A binder for this Clp ATPase C-terminal domain-containing protein from Alphaproteobacteria faced a mixed chemical surface. Leucines, isoleucines and other nonpolar residues lay along helices and a short strand, interspersed with glutamates, arginines and lysines. Covering nonpolar surface is generally favorable, but polar groups buried along with it need new partners to replace water.

Target sequence: MFEMEGVKLRFQEEALHAIAKRAIQRKTGARGLRSILEGILLETMFELPTLTGVQEVVITADVVDGKARPLYTYSDKAEAKSAS

Starting 84-residue minibinder: SPEAEREVEEVVAELIERVDGAAGKLEELERELLRDLIKILKELVRIVNEEGHPGDRAIILEEFVEFFDFFLEKLIRRAARRRQ

The two are predicted to dock like this:
């Protein structure tokens, strides 16, 4: 099963809250919503075509805070799933 | 708030049209990921409406659209190069 269909981008609810709060507080200087999303998604969306078997990308609150990277779930490595 | 919901729905509809209009330029997988991205806009605005200040919604909408336009264009250009 090559080239999986339906790669899903999922944001945990806590990540959505973290994004919103950072965007409206602007405590990171010139950082706004665009900068937050660029930091999270640009690299991820550009890397996906070079990866094989990715089923899901999960954005956690720690990713928003810069403390972790997005979680990639692969079809051959289904155990590498998002924390709950 | 009914006015805020209407404004968000108009932006979402415009972004969805942009994604649908890219059908000849992006694969369905990429378009589905973009729709997942658009979905977070509604959630972000909902959170900002509940927890933010007047004016934050407009900033969130403007910055999201700017990021989305930039990101969509990068994906389209990358897909075009891949097809050549």
């Amino acid at each position: 099963m090559f080239e999986m269909e339906g790669v899903k981008l999922r944001f945990q609810e806590e990540a959505l809250h973290a994004i919103a709060k950072r965007a409206i507080q602007r405590k990171t200087g010139a950082r706004g919503l665009r900068s937050i999303l660029e930091g999270i998604l640009l690299e991820t969306m550009f890397e996906l075509p070079t990866l094989t078997g990715v089923q899901e990308v999960v954005i956690t609150a720690d990713v928003v805070d810069g403390k972790a990277r997005p979680l990639y779930t692969y079809s051959d490595k289904a155990e590498a799933k998002s924390a709950s | 708030s009914p006015e805020a919901e209407r404004e968000v729905e108009e932006v979402v509809a415009e972004l969805i049209e942009r994604v649908d209009g890219a059908a000849g330029k992006l694969e369905e997988l990429e378009r589905e990921l973009l729709r997942d991205l658009i979905k977070i806009l509604k959630e972000l605005v909902r959170i900002v409406n509940e927890e933010g200040h007047p004016g934050d919604r407009a900033i969130i909408l403007e910055e999201f659209v700017e990021f989305f336009d930039f990101f969509l264009e990068k994906l389209i250009r990358r897909a075009a190069r891949r097809r050549q």

The binder met the target with its second and third helices. All structures were modelled, and every effect on binding came from a calculation rather than an experiment. Each candidate carried three binder edits and was compared with the template, meaning the best design up to that point.

## Candidate 1

Leucine 33 to isoleucine, isoleucine 59 to arginine and isoleucine 60 to leucine left predicted binding essentially unchanged. On helix 2, binder Ile33 kept the target's Leu9 and Met45 but lost Val7 and Leu48. On helix 3, Arg59 reached the target's like-charged Arg26, while Leu60 still covered target Leu33. Swapping similar nonpolar residues appeared tolerable, but the starting design remained the template.

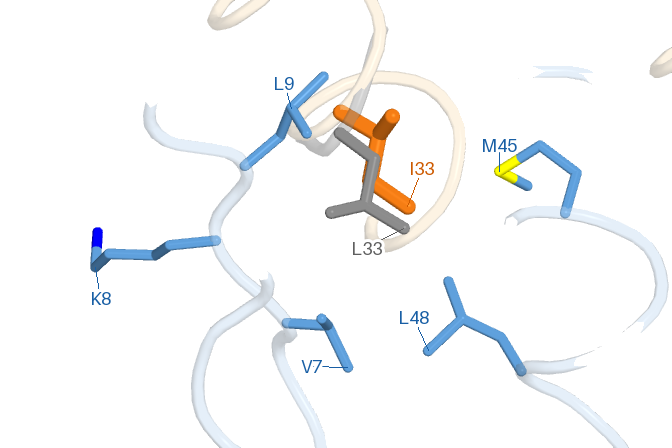
Binder leucine 33 to isoleucine, with the old side chain gray, the new one orange, and target residues including Val7, Leu9 and Met45 blue. Only one of the repeated predictions is pictured each time, with dashes for its possible hydrogen bonds; the text follows the consensus of the predictions, so the two can differ.

## Candidate 2

With isoleucine 47 to leucine, phenylalanine 67 to tyrosine and arginine 78 to histidine, predicted affinity fell sharply. Leu47 lost target Leu16, Tyr67 lost target Leu41, and His78 lacked the arginine's hydrogen bond to the backbone of target Phe46. The binder also shifted, breaking the bond from its Asp36 to the backbone of target Leu9. No single edit could be blamed.

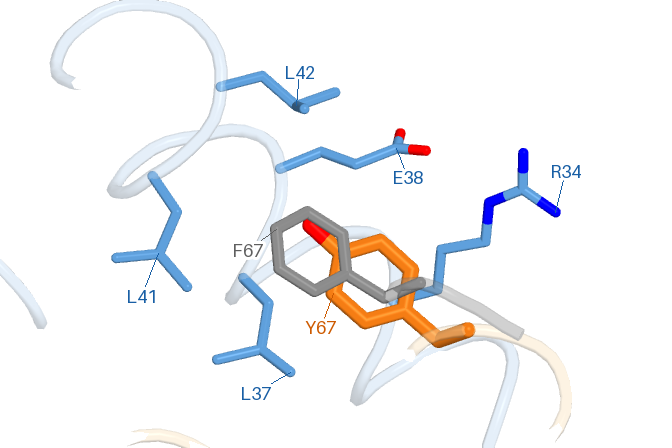
Binder phenylalanine 67 to tyrosine, beside target Arg34, Leu37, Glu38 and Leu41.

## Candidate 3

Changing leucine 37 to phenylalanine, glutamate 43 to methionine and phenylalanine 71 to tryptophan made predicted binding much weaker. Phe37 left target Leu41 for target Leu37, Trp71 gave up target Leu42 and Met45, and Met43 added target His17. Two residues that had shared target Leu41 both grew, so crowding may have caused the accompanying shift of the binder.

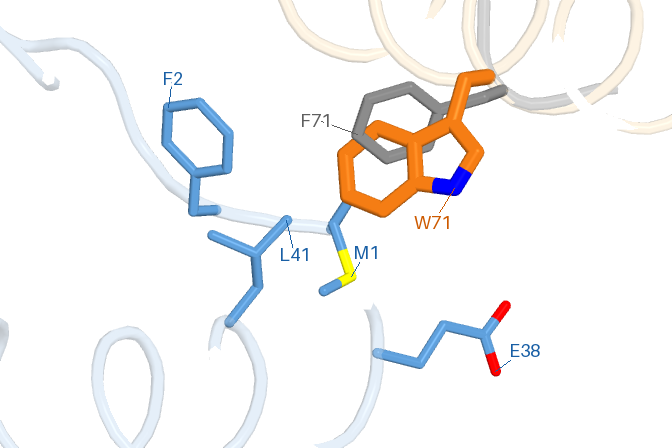
Binder phenylalanine 71 to tryptophan near target Glu38 and Leu41, with the old binder overlaid on the new pose.

## Candidate 4

The candidate combining leucine 33 to glycine, glutamate 43 to aspartate and glutamate 63 to isoleucine was predicted to bind worse. Gly33 only grazed a nonpolar patch that leucine had covered, whereas Asp43 retained target Leu16. Glu63, on helix 3, had hydrogen-bonded to the backbone of target Leu33 and Arg34. Backbone NH groups at the start of a helix welcome an oxygen acceptor, which isoleucine's side chain could not supply.

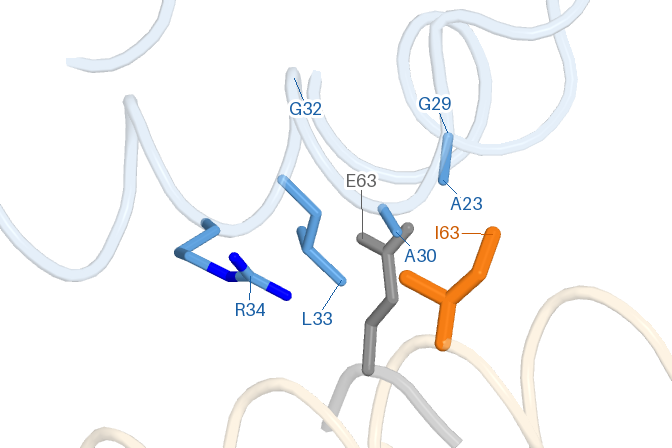
Binder glutamate 63 to isoleucine, near target Gly29, Ala30, Leu33 and Arg34.

## Candidate 5

After leucine 29 to serine, leucine 33 to isoleucine and glutamate 66 to serine, predicted affinity rose. Ser29, on helix 2, exchanged contact with target Val7 for a hydrogen bond to the backbone of target Met4. Ser66, on helix 3, hydrogen-bonded to target Arg34, which glutamate had scarcely reached. Since Ile33 had already appeared without benefit, the serines were plausible contributors, though neither was tested alone. This candidate became the template.

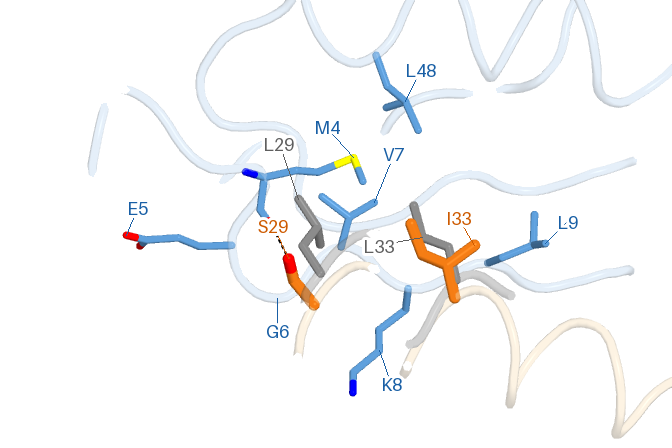
Binder leucine 33 to isoleucine and leucine 29 to serine, with target Met4, Val7 and Leu9.

## Candidate 6

Isoleucine 59 to threonine, isoleucine 60 to lysine and phenylalanine 70 to alanine were together expected to reduce affinity. Position 59 made no lasting contact before or after. Lys60 merely brushed target Leu33, and Ala70 was too short to reach target Arg34, Glu38 and Leu42, against which the ring had rested. Helix 3 probably lost useful nonpolar coverage.

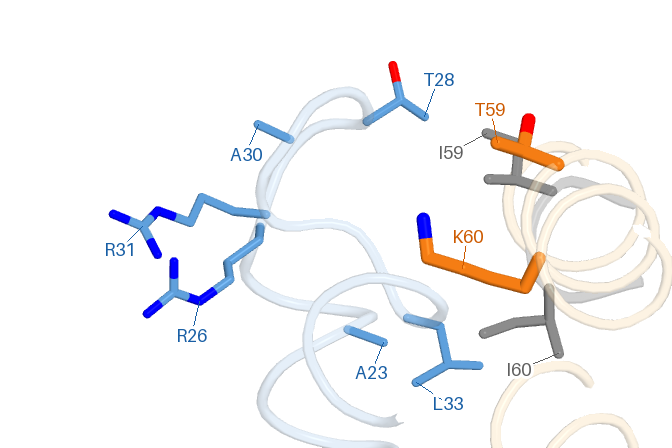
Binder isoleucine 60 to lysine and isoleucine 59 to threonine, near target Ala23, Arg26 and Leu33.

## Candidate 7

With isoleucine 47 to arginine, isoleucine 60 to proline and arginine 82 to methionine, predicted binding was greatly reduced. Arg47 formed a salt bridge with target Glu13 but surrendered target His17 and Ala20. Pro60 lost target Leu33 and, lacking a backbone NH, may have distorted helix 3. Position 82 stayed clear of the target.

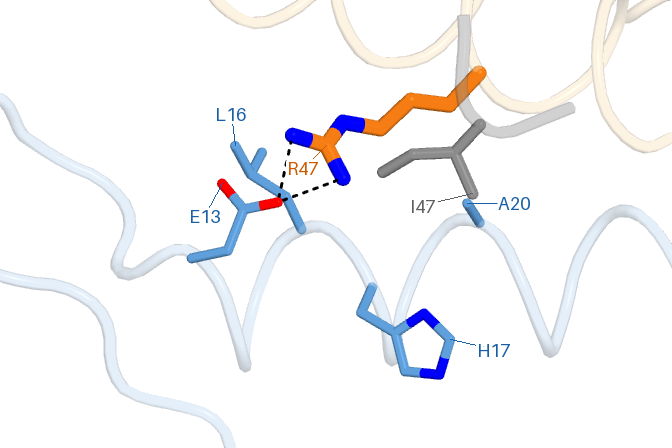
Binder isoleucine 47 to arginine, among target Glu13, Leu16, His17 and Ala20.

## Candidate 8

Editing isoleucine 60 to aspartate, leucine 75 to asparagine and arginine 82 to serine brought a large fall in predicted affinity. Asp60 abandoned target Leu33, Asn75 hardly reached target Met45, and Ser82 had no stable partner. Short polar side chains, which are costly to remove from water, presumably made poor covers for leucine and methionine.

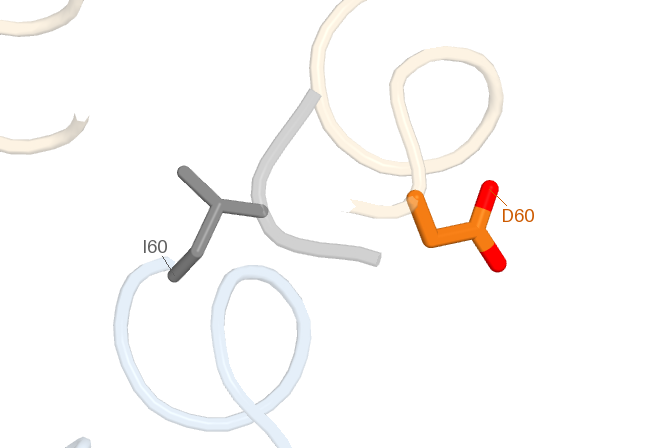
Binder isoleucine 60 to aspartate, with the old binder overlaid on the new pose and no target residue near enough to draw.

## Candidate 9

Glutamate 43 to arginine, isoleucine 59 to arginine and glutamate 73 to arginine were together expected to enhance affinity. Arg43, on helix 2, still lay against target Leu16 and added a salt bridge to target Glu13. Arg59 hydrogen-bonded to the backbone of target Ala23 despite the nearby positive charge of target Arg26. Arg73 made no persistent contact. Either new polar interaction could have helped, and all three arginines were carried into the template.

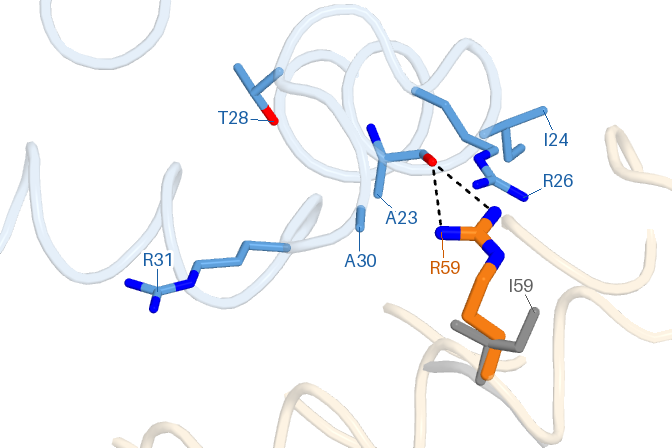
Binder isoleucine 59 to arginine, beside target Ala23, Ile24 and Arg26.

## Candidate 10

Given leucine 44 to lysine, aspartate 56 to leucine and arginine 59 to lysine, the design was predicted to bind far worse. It could not be placed reliably on the target, so its contacts were unknown. In the template, Leu44 on helix 2 had nestled against target Leu16 and Ile19, making a buried charge a reasonable but unproven explanation.

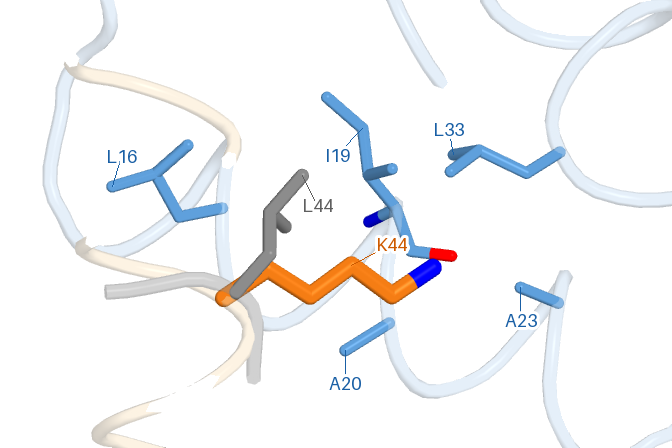
Binder leucine 44 to lysine, overlaid on the template's pose near target Leu16, Ile19 and Ala20.

## Candidate 11

For isoleucine 40 to methionine, arginine 43 to tyrosine and glutamate 51 to aspartate, predicted binding was about the same, and the template was retained. Met40 kept target Phe11 and Leu16 and added target Leu37, while Asp51 remained peripheral. Tyr43 preserved contact with target Leu16 without the salt bridge. That bridge was therefore either dispensable or offset by the extra packing.

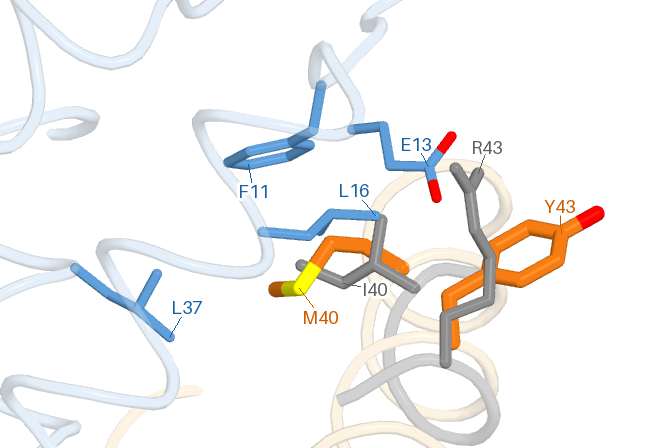
Binder isoleucine 40 to methionine and arginine 43 to tyrosine, with target Phe11, Glu13, Leu16 and Leu37.

## Candidate 12

Following glutamate 51 to aspartate, phenylalanine 64 to tryptophan and serine 66 to lysine, predicted affinity fell steeply. Asp51 had just appeared in a neutral candidate, making the helix 3 edits likelier causes. Trp64 still touched target Leu33 and Leu37 but may have been too bulky, as neighboring Glu63 lost its bond to the target backbone. Lys66 replaced a hydrogen bond to target Arg34 with a like charge.

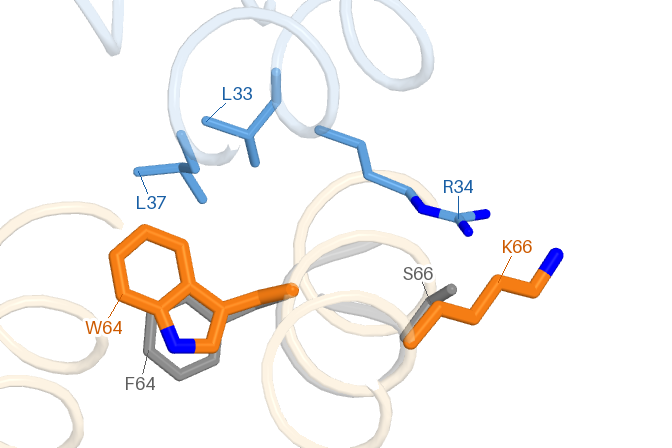
Binder phenylalanine 64 to tryptophan and serine 66 to lysine, facing target Leu33, Arg34 and Leu37.

## Candidate 13

Glutamate 32 to leucine, aspartate 36 to asparagine and leucine 37 to glutamine, all on helix 2, gave much weaker predicted binding. Leu32 found target Met4, but Asn36 lost the backbone hydrogen bond at target Leu9, and Gln37 moved from target Leu41 to Met45. Aspartate's charged carboxylate may have suited the target's strand better than a similarly sized amide, although the loss of leucine could also have mattered.

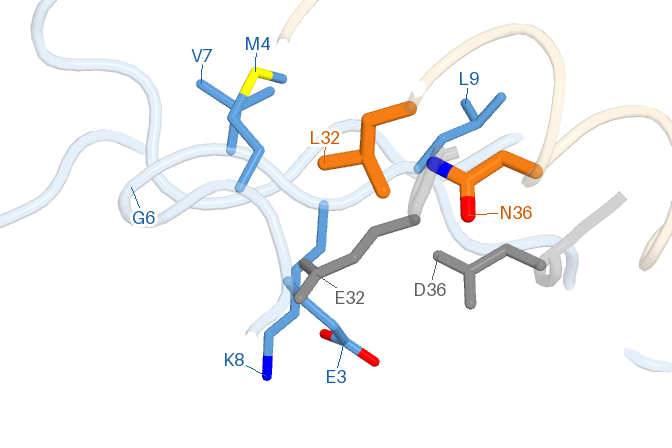
Binder aspartate 36 to asparagine and glutamate 32 to leucine, near target Met4, Gly6 and Leu9.

## Candidate 14

With glutamate 51 to methionine, phenylalanine 64 to tyrosine and phenylalanine 67 to methionine, predicted binding was reduced. Met51 settled against target Lys21 and Ile24. Tyr64 kept target Leu33 and Leu37 but brought a hydroxyl to those nonpolar neighbors. Met67, like the earlier tyrosine there, lost target Leu41, suggesting that phenylalanine fitted this spot particularly well.

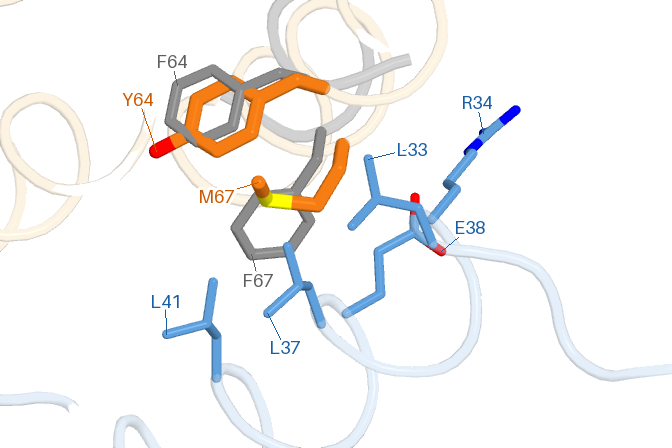
Binder phenylalanine 67 to methionine and phenylalanine 64 to tyrosine, against target Leu33, Leu37 and Leu41.

## Candidate 15

The combination of isoleucine 33 to valine, arginine 43 to methionine and glutamate 63 to methionine was expected to reduce affinity greatly. Val33 touched target Leu9, but Met43 could not pair with target Glu13, and Met63 lost the backbone bond at target Leu33. The binder moved, and its Asp36 detached from the target's strand. Losing several polar anchors at once probably loosened its alignment.

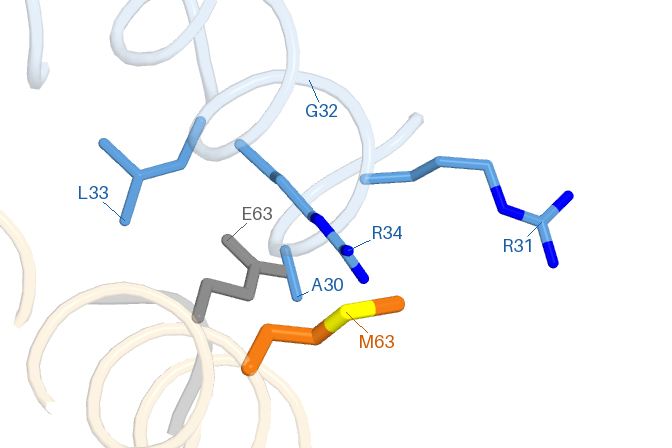
Binder glutamate 63 to methionine, near target Ala30, Gly32, Leu33 and Arg34.

## Candidate 16

Aspartate 36 to glycine, serine 66 to glycine and phenylalanine 71 to tyrosine made predicted binding weaker. The glycines removed hydrogen bonds to the target's Leu9 backbone and Arg34, and their flexibility may also have destabilized the helices. Tyr71 retained target Met45 but traded Leu41 for Leu42 and Phe46 on the same target helix.

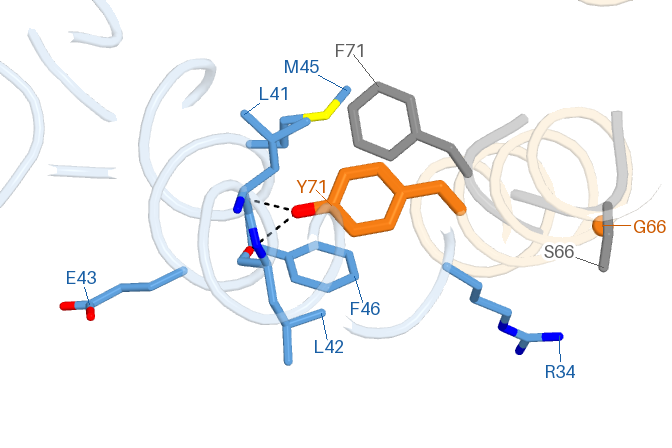
Binder phenylalanine 71 to tyrosine and serine 66 to glycine, with target Arg34, Leu41, Met45 and Phe46.

## Candidate 17

After glutamate 32 to aspartate, aspartate 56 to methionine and glutamate 63 to glutamine, predicted affinity held roughly steady, so the template stood. Asp32 lost a marginal contact, and Met56 lay against target Ile24 and Lys27. Gln63 hydrogen-bonded to the backbone of target Gly32 and Leu33. Set beside the isoleucine and methionine results, this suggested that position 63 needed hydrogen bonding more than negative charge.

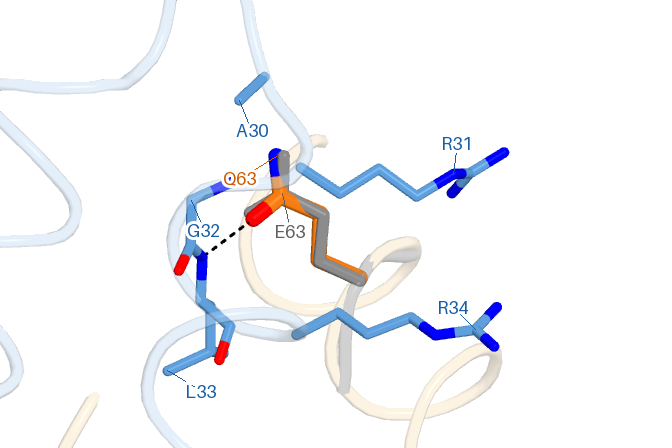
Binder glutamate 63 to glutamine, beside target Gly32, Leu33 and Arg34.

## Candidate 18

Carrying isoleucine 33 to valine, aspartate 36 to serine and aspartate 56 to serine, this candidate was predicted to bind worse. Val33 contacted target Leu9 and Met45, while Ser56 lost a glancing contact with target Ile24. Ser36 still touched target Leu9 but made no backbone hydrogen bond, hinting that proximity alone was insufficient.

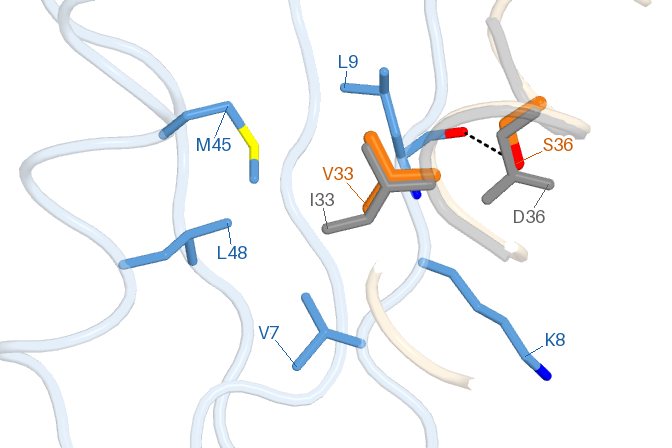
Binder isoleucine 33 to valine and aspartate 36 to serine, near target Val7, Leu9 and Met45.

## The resulting design

Candidate 9 was the best overall and was predicted to bind better than the starting design, with a confidently modelled interface. It combined Ser29, Ile33 and Ser66 from candidate 5 with its own Arg43, Arg59 and Arg73.

Final sequence: SPEAEREVEEVVAELIERVDGAAGKLEESEREILRDLIKILKRLVRIVNEEGHPGDRARILEEFVSFFDFFLRKLIRRAARRRQ

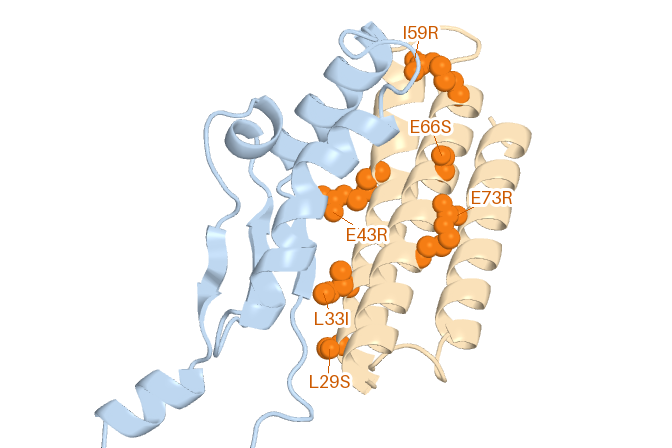
The whole final complex, with the target pale blue, the binder pale orange and the side chains that differ from the start as orange spheres.

## What the predictions favored

Because edits came in groups, preferences at single positions remained inferences. The predictions favored a continuous nonpolar face. On helix 2, binder Leu37, Ile40, Leu44 and Ile47 covered the target's Leu41, Phe11, Leu16, Ile19 and Ala20. On helix 3, binder Ile60, Leu75 and the phenylalanines at 64, 67, 70 and 71 followed the target from Leu33 to Met45. Methionine at binder position 40 and leucine at 60 appeared acceptable.

Around that face, the predictions favored side chains that hydrogen-bonded to the target backbone: aspartate at binder position 36 for target Leu9, and glutamate or glutamine at 63 for target Leu33. Binder serines at 29 and 66 and arginines at 43 and 59 accompanied the predicted gains, although tyrosine also served at 43.

The binder edits to avoid, on this evidence, were charged or polar residues within the nonpolar face, proline or glycine in the contacting helices, larger or hydroxylated rings at 64, 67 and 71, and replacements that sacrificed the backbone hydrogen bonds made by positions 36 and 63.